Nanobody variants against a Flavobacteriaceae STAS/SEC14 domain-containing protein

Target, the STAS/SEC14 domain-containing protein: MPYTLDHRVLPKYLEVHIKGNIVPGKELKEAMERWSEVAQLCKVKERNLILVFMDLEGRHSTSSKFNLVDTASTYGWQPDYKLSIVVKNEEQYQHLSFTETVMNNLGYEMKLFLSKREAKKWLFD

Starting binder, a 123-residue nanobody: EVQLLESGGGEVQPGGSLRLSCAASGFTGEQPASSWYRQAPGKQREWVSVIFAEGYTFYAESVKGRFTISRDNAKNTLYLQMSSLRAEDTAVYYCAKLVMARIGGRKILIKYWGQGTLVTVKP

Predicted starting complex, target first:
């Protein structure tokens, strides 16, 4: 597996930890699988607030990032999910900033943070 | 009833230019995104470009620098200016419009598609 995905179900939110590598040529397929798994957990565990700690090395193409968000409904992502993502560093923050822009403009709620504390504060606001 | 009608396709030599238009009618409510897609023979439909309601534009890497998306809100028309065309740009081009609707109190995103217009770049 090029990445691991672990989760905890807490009283008010789903906590997810993603770590690993982006495999060139598989970035969209594996991203769809990751977020489909999270969406399934949200459905089964009845949570719509999601805190993700993300540490993925590598790059997504612009087309892959757009297509991931553009097809979100097909893998179960709901507009009422609120996604707070903590990234490891400024480099990862910049890599995901396009996805944040696309998500919010397509009607999905997502925000990036470098701090767990700020990420949780926003998620519960 | 909503409609998206593409026009402006045709045959062109390599290095040439075309402008595609997509006339929209019947749309109401929030329309957060308008997009172009294309589908070459035997291939999957692929995203080309998007313009968001706030005016942000983005492009697939294969067309960045050669294609420009724009709109005329007064005419409800989406445009794709294509230049420096290559044989691999040959495809049926579709416009699409994303609409935000509320069904049973829930926010729902609905994508509408045009019929497509063929662009052929001669070898």
């Amino acid at each position: 597996m090029p990445y691991t995905l672990d989760h905890r179900v807490l009283p008010k939110y789903l906590e997810v930890h993603i770590k690993g590598n982006i495999v060139p040529g598989k970035e969209l397929k594996e991203a769809m699988e990751r977020w489909s798994e999270v969406a399934q957990l949200c459905k089964v565990k009845e949570r719509n607030l999601i805190l993700v700690f993300m540490d993925l090395e590598g790059r997504h193409s612009t087309s892959s990032k757009f297509n991931l968000v553009d097809t979100a409904s097909t893998y179960g992502w709901q507009p009422d999910y609120k996604l707070s993502i903590v990234v490891k560093n400024e480099e990862q923050y910049q890599h995901l900033s396009f996805t944040e822009t696309v998500m919010n403009n397509l009607g999905y709620e997502m925000k990036l943070f470098l701090s767990k504390r700020e990420a949780k504060k926003w998620l519960f606001d | 009833e909503v409609q998206l009608l593409e026009s402006g396709g045709g045959e062109v030599q390599p290095g040439g230019s075309l402008r595609l238009s997509c006339a929209a009618s019947g749309f109401t409510g929030e329309q957060p995104a308008s997009s172009w897609y294309r589908q070459a023979p035997g291939k999957q439909r692929e995203w080309v470009s998007v313009i968001f309601a706030e005016g942000y534009t983005f492009y697939a890497e294969s067309v960045k620098g050669r294609f420009t998306i724009s709109r005329d809100n007064a005419k409800n028309t989406l445009y794709l200016q294509m230049s420096s065309l290559r044989a691999e740009d040959t495809a049926v081009y579709y416009c699409a419009k994303l609409v935000m609707a509320r069904i049973g109190g829930r926010k729902i995103l609905i994508k509408y598609w045009g019929q497509g217009t063929l662009v052929t770049v001669k070898p």

The site was mostly helical. The target offered hydrophobic side chains at F66, F98, V102 and L106, polar ones at T62, S63, T101 and N105, and an acid at D70, along with loop residues including Q78, P79, G107 and Y108. Numbering is sequential along each chain and does not follow an antibody scheme.

All structures and binding changes here came from a computational model's assessment of each interface, and none was measured. Each variant was compared with the parent sequence, meaning the best design up to that point. Substitutions always refer to the binder.

1. F52P replaced a CDR2 phenylalanine that lay against target V102, N105 and L106. What it produced was weaker predicted binding, and the parent sequence stood. Proline kept only the N105 contact. Binder P32 and F58 picked up target L106 and V102, respectively, but that apparently did not make up for losing a broad ring on this hydrophobic patch.

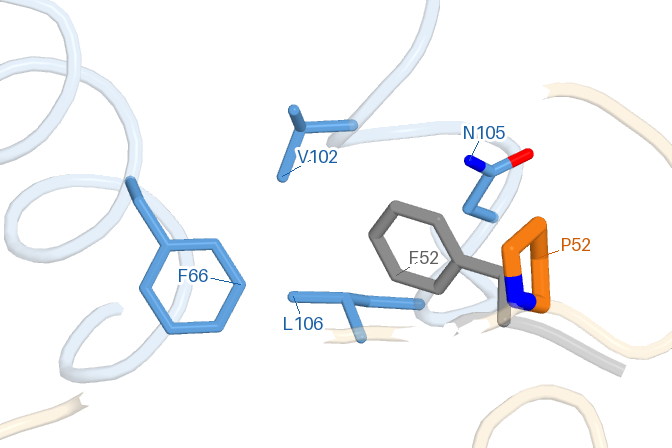
F52P beside target F66, V102, N105 and L106, with the old side chain in gray, the new one in orange and target residues in blue. These views use one predicted model apiece and draw its polar contacts as dashes; the text goes by what most predictions agree on, which may be fewer bonds.

2. P32T/Y59K changed a CDR1 proline that grazed target N105 and a CDR2 tyrosine that grazed target T62. With both in the binder, predicted affinity roughly held, and neither was carried forward. Threonine brushed N105 and L106, while lysine stayed at the edge of T62. Exchanging marginal contacts for equally marginal ones probably left little to gain or lose.

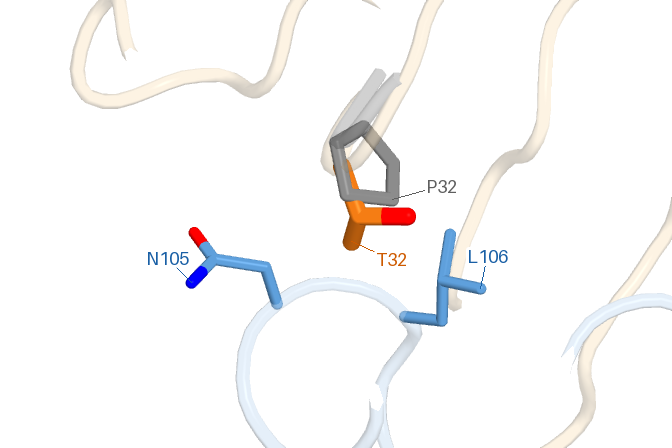
P32T with target N105 and L106.

3. P32N/V50F altered the same proline near target N105, plus a CDR2 valine that rested on target F66. Per the model, binding moved sharply downward, and the pair was dropped. The binder could not be placed reliably, so there were no new contacts to read. A phenylalanine may have been too bulky next to F66, but this variant did not separate the two substitutions.

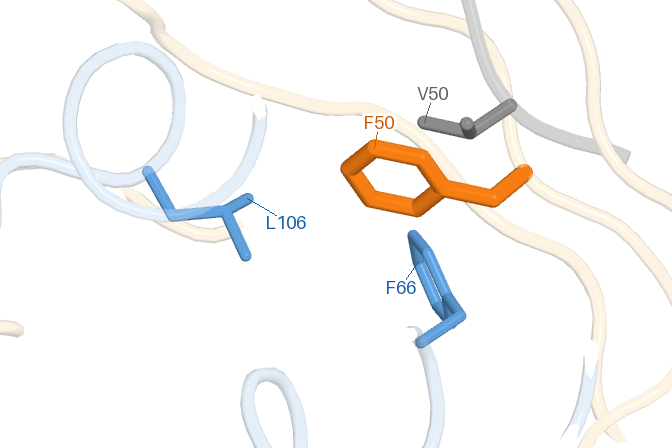
V50F with target F66 and L106.

4. F58N/K107W replaced a CDR2 ring that sat on target F98 and T101, and a CDR3 lysine that lay against target P79 and hydrogen-bonded to the G107 backbone. The pair severely compromised predicted affinity and was not kept. No trustworthy arrangement of the complex emerged. Lost aromatic packing, a lost hydrogen bond or the bulk of tryptophan could each have contributed.

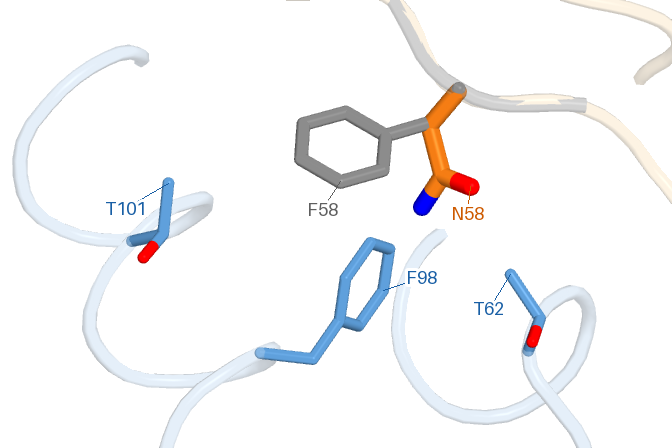
F58N, overlaid on the parent's pose, with target T62, F98 and T101.

5. P32L/L98V changed the CDR1 proline that skimmed target N105 and a CDR3 leucine that contacted target L106. Predicted binding went up, and this became the parent sequence. Binder L32 now pressed against L106, and the smaller V98 still reached it. Fuller burial of that target leucine was a plausible reason, although neither substitution was tested alone.

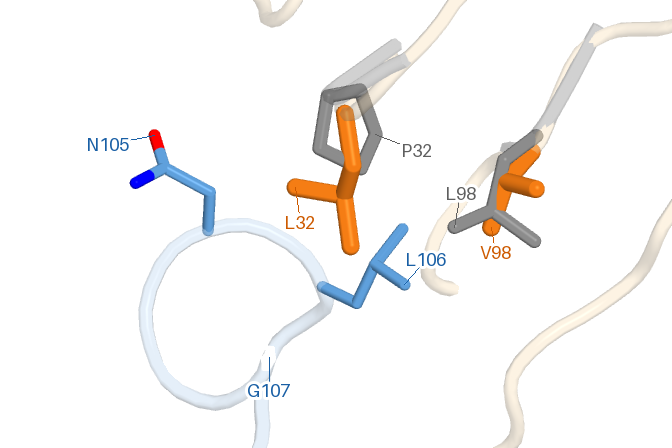
P32L/L98V with target N105, L106 and G107.

6. K111E reversed the charge of a CDR3 lysine that formed a salt bridge with target D70. The result was much weaker predicted binding, so the lysine stayed. The model no longer settled on a reliable binding position. Most likely, putting a carboxylate opposite D70 turned an attraction into a repulsion.

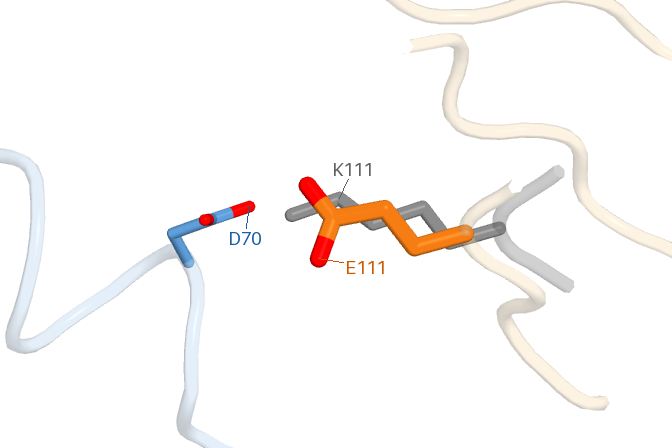
K111E with target D70.

7. Y59N put a small amide in place of the CDR2 tyrosine at the fringe of target T62. When it went into the binder, computed affinity stayed about level, and the parent sequence was retained. Asparagine made the same glancing contact. Together with the lysine in variant 2, this suggested that position 59 contributed little to the interface.

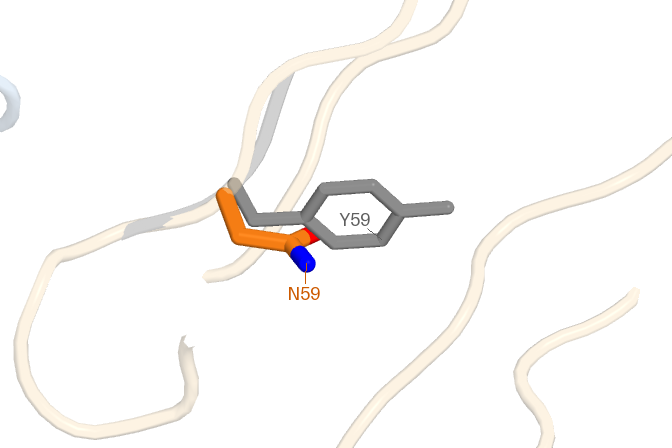
Y59N, with no target residue near enough to be drawn.

8. Y56L exchanged a CDR2 tyrosine that only brushed target N105. Modelled binding moved upward relative to the parent sequence, and the substitution was carried forward. Leucine lightly touched both T101 and N105 on the target. A smaller side chain may have fitted more easily beside the helix, but such faint contacts did not really explain the gain.

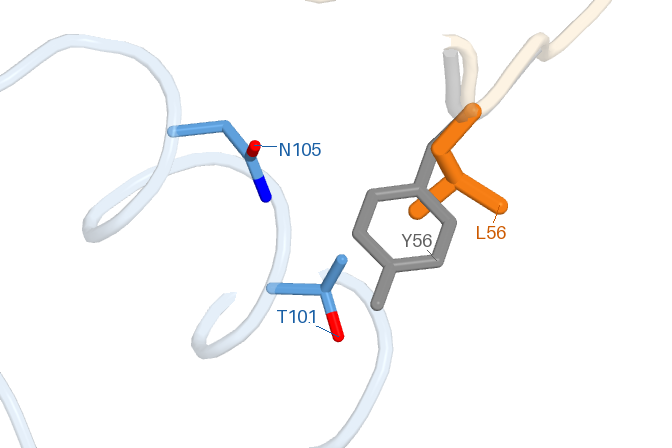
Y56L with target T101 and N105.

9. K107L replaced the CDR3 lysine lying along target P79. The substitution reduced predicted affinity and was set aside. Leucine hardly reached P79, so extra hydrophobicity bought no extra packing. Lysine's longer, flexible chain probably suited this loop better, and its amine could also hydrogen-bond to the target G107 backbone, as it did in some of the other models.

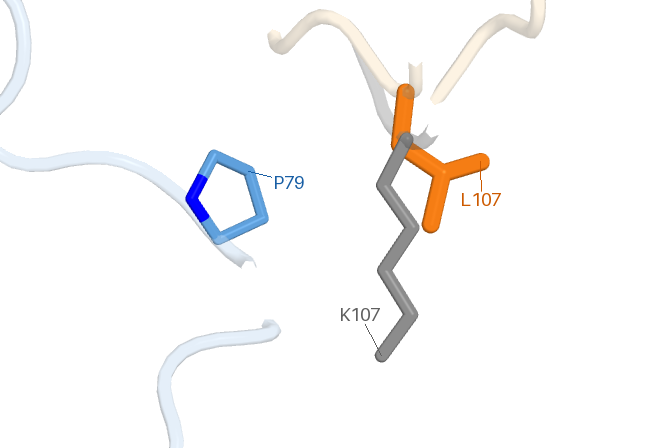
K107L with target P79.

10. F52Y added a hydroxyl to the CDR2 ring that covered target V102, N105 and L106. Predicted binding went down, and phenylalanine was kept. Tyrosine touched the same residues, while binder K107 gained a hydrogen bond to the target G107 backbone and binder L109 lost its contact with target P79. These shifts gave no clear explanation, though a polar hydroxyl may have been costly on a largely hydrophobic patch.

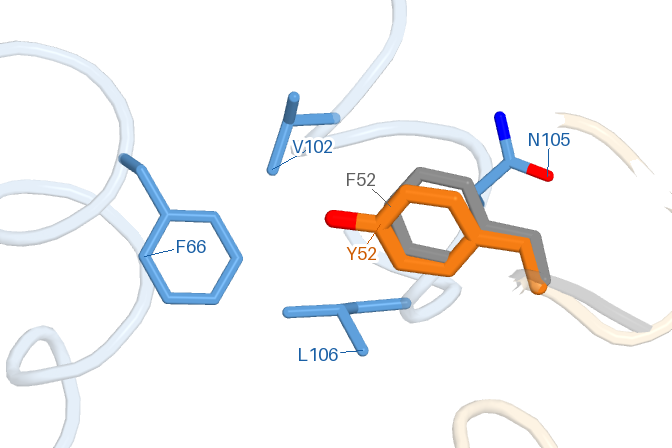
F52Y with target F66, V102, N105 and L106.

11. A33K put a long, charged side chain at a CDR1 alanine that just reached target L106. What came out was far weaker predicted binding, and the variant was discarded. The lysine did contact target F66 and L106 and formed a salt bridge with D70, and binder E54 and E61 gained hydrogen bonds to target N105 and T62, respectively. However, binder V98 came off target L106, and binder L109 came off target P79. The lysine may have wedged into a tight space and disturbed CDR3, at a cost that the added contacts could not repay.

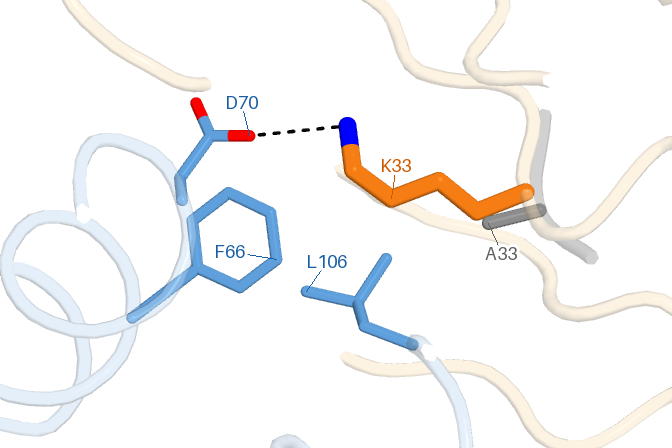
A33K with target F66, D70 and L106.

12. V50L added one carbon to the CDR2 side chain resting on target F66. With leucine there, predicted affinity fell steeply, and the parent sequence stood. Leucine still contacted F66, and binder K107 gained a hydrogen bond to the target G107 backbone, so the contacts alone did not account for the fall. A space sized closely for valine would fit both this result and the phenylalanine in variant 3.

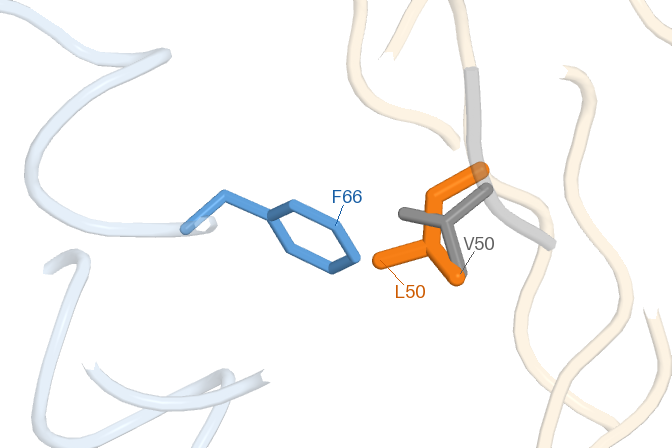
V50L with target F66.

13. E54N replaced a CDR2 glutamate that had no consistent contact with the target. According to the model, binding moved upward, and this variant became the parent sequence. The asparagine hydrogen-bonded to target N105. Its shorter, neutral side chain can both donate and accept hydrogen bonds, which probably made it a better partner for the target's amide.

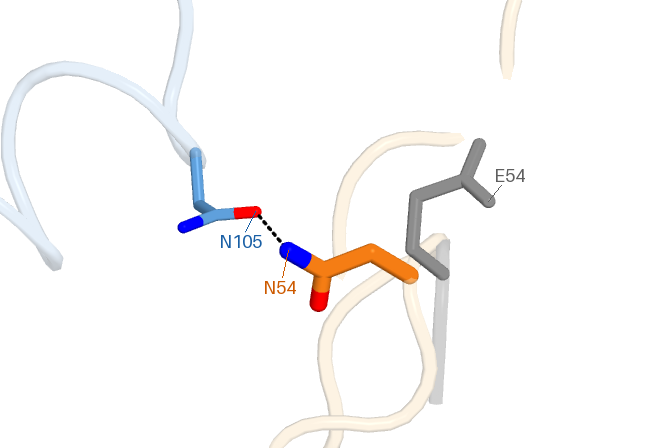
E54N with target N105.

14. V50L was next made in the parent sequence carrying N54, where the valine still sat against target F66. The substitution badly compromised predicted affinity and was again left out. Leucine kept the F66 contact, as before. Seeing the same penalty in both backgrounds strengthened the inference that side-chain size and shape mattered here, beyond simple hydrophobicity.

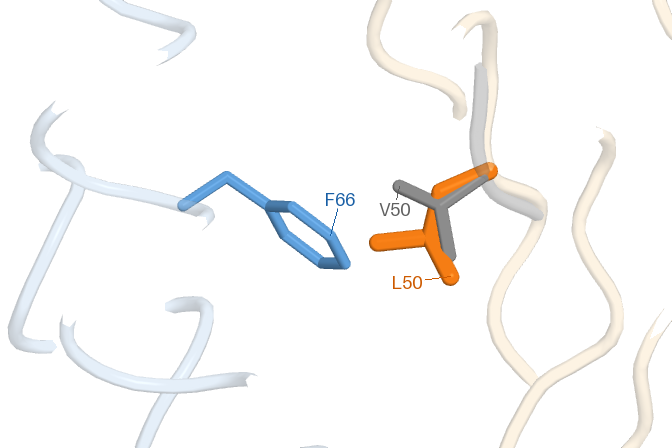
V50L beside target F66.

15. L32N/F52T made two hydrophobic residues polar: the CDR1 leucine on target L106, and the CDR2 phenylalanine on target V102, N105 and L106. Predicted binding went far down, and neither was kept. Binder N32 made no stable contact, T52 reached only N105, and N54 lost its hydrogen bond to that residue. Binder Y37 gained packing against target F66 and D70, and the binder A53 backbone hydrogen-bonded to N105. Uncovering V102 and L106 probably outweighed those gains, though the share of each substitution was unresolved.

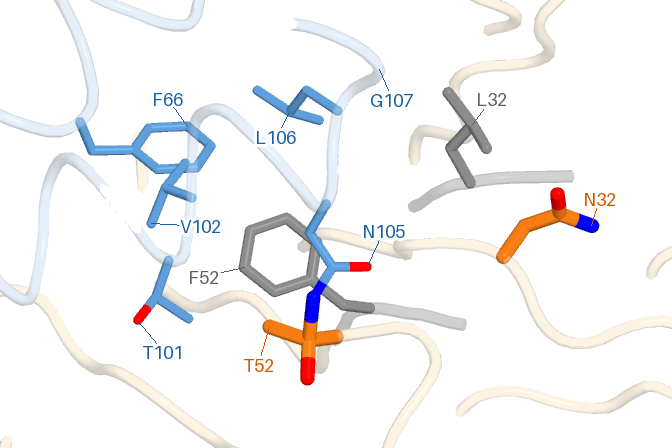
L32N/F52T with target F66, T101, V102, N105, L106 and G107.

The best design overall was variant 13, which carried P32L/E54N/Y56L/L98V and was predicted to bind far better than the starting nanobody.

Final sequence: EVQLLESGGGEVQPGGSLRLSCAASGFTGEQLASSWYRQAPGKQREWVSVIFANGLTFYAESVKGRFTISRDNAKNTLYLQMSSLRAEDTAVYYCAKVVMARIGGRKILIKYWGQGTLVTVKP

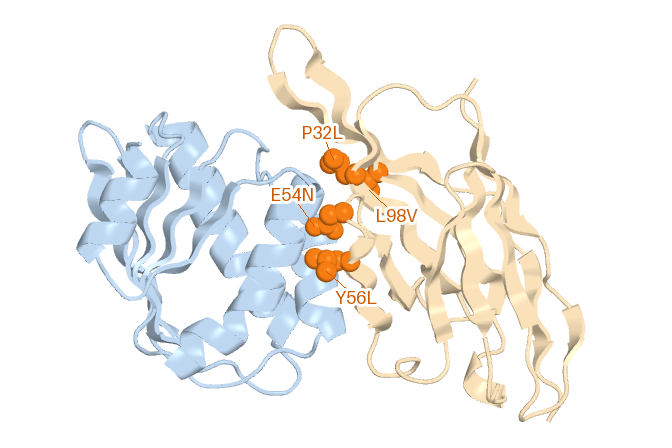
The whole final complex, with the target in pale blue, the binder in pale orange and side chains that differ from the start as orange spheres.

For this target, the predictions favored well-fitted hydrophobic cover over the helices. Binder F52 spanned target V102, N105 and L106, with binder L32 and V98 also meeting L106, and binder F58 lay on target F98 and T101. Target F66 was best served by a compact valine at binder position 50, alongside framework W47, which also contacted target T62 and S63.

Around that core, the predictions favored specific polar partners: a positive charge at binder 111 for target D70, a neutral amide at 54 for target N105, and a lysine at 107 for target P79 and the G107 backbone. Leucine was preferred to tyrosine at 56, while 59 was tolerant. The final model also placed binder Y37 on target D70, binder E61 on target S61, T62 and S63, and binder L109 on target P79 and Y108, but these positions, like W47, were never varied.

The predictions argued against enlarging binder V50, putting a long charged residue at A33, reversing the charge at K111, shortening K107 to leucine, or trading F52 for a smaller or more polar residue, even tyrosine.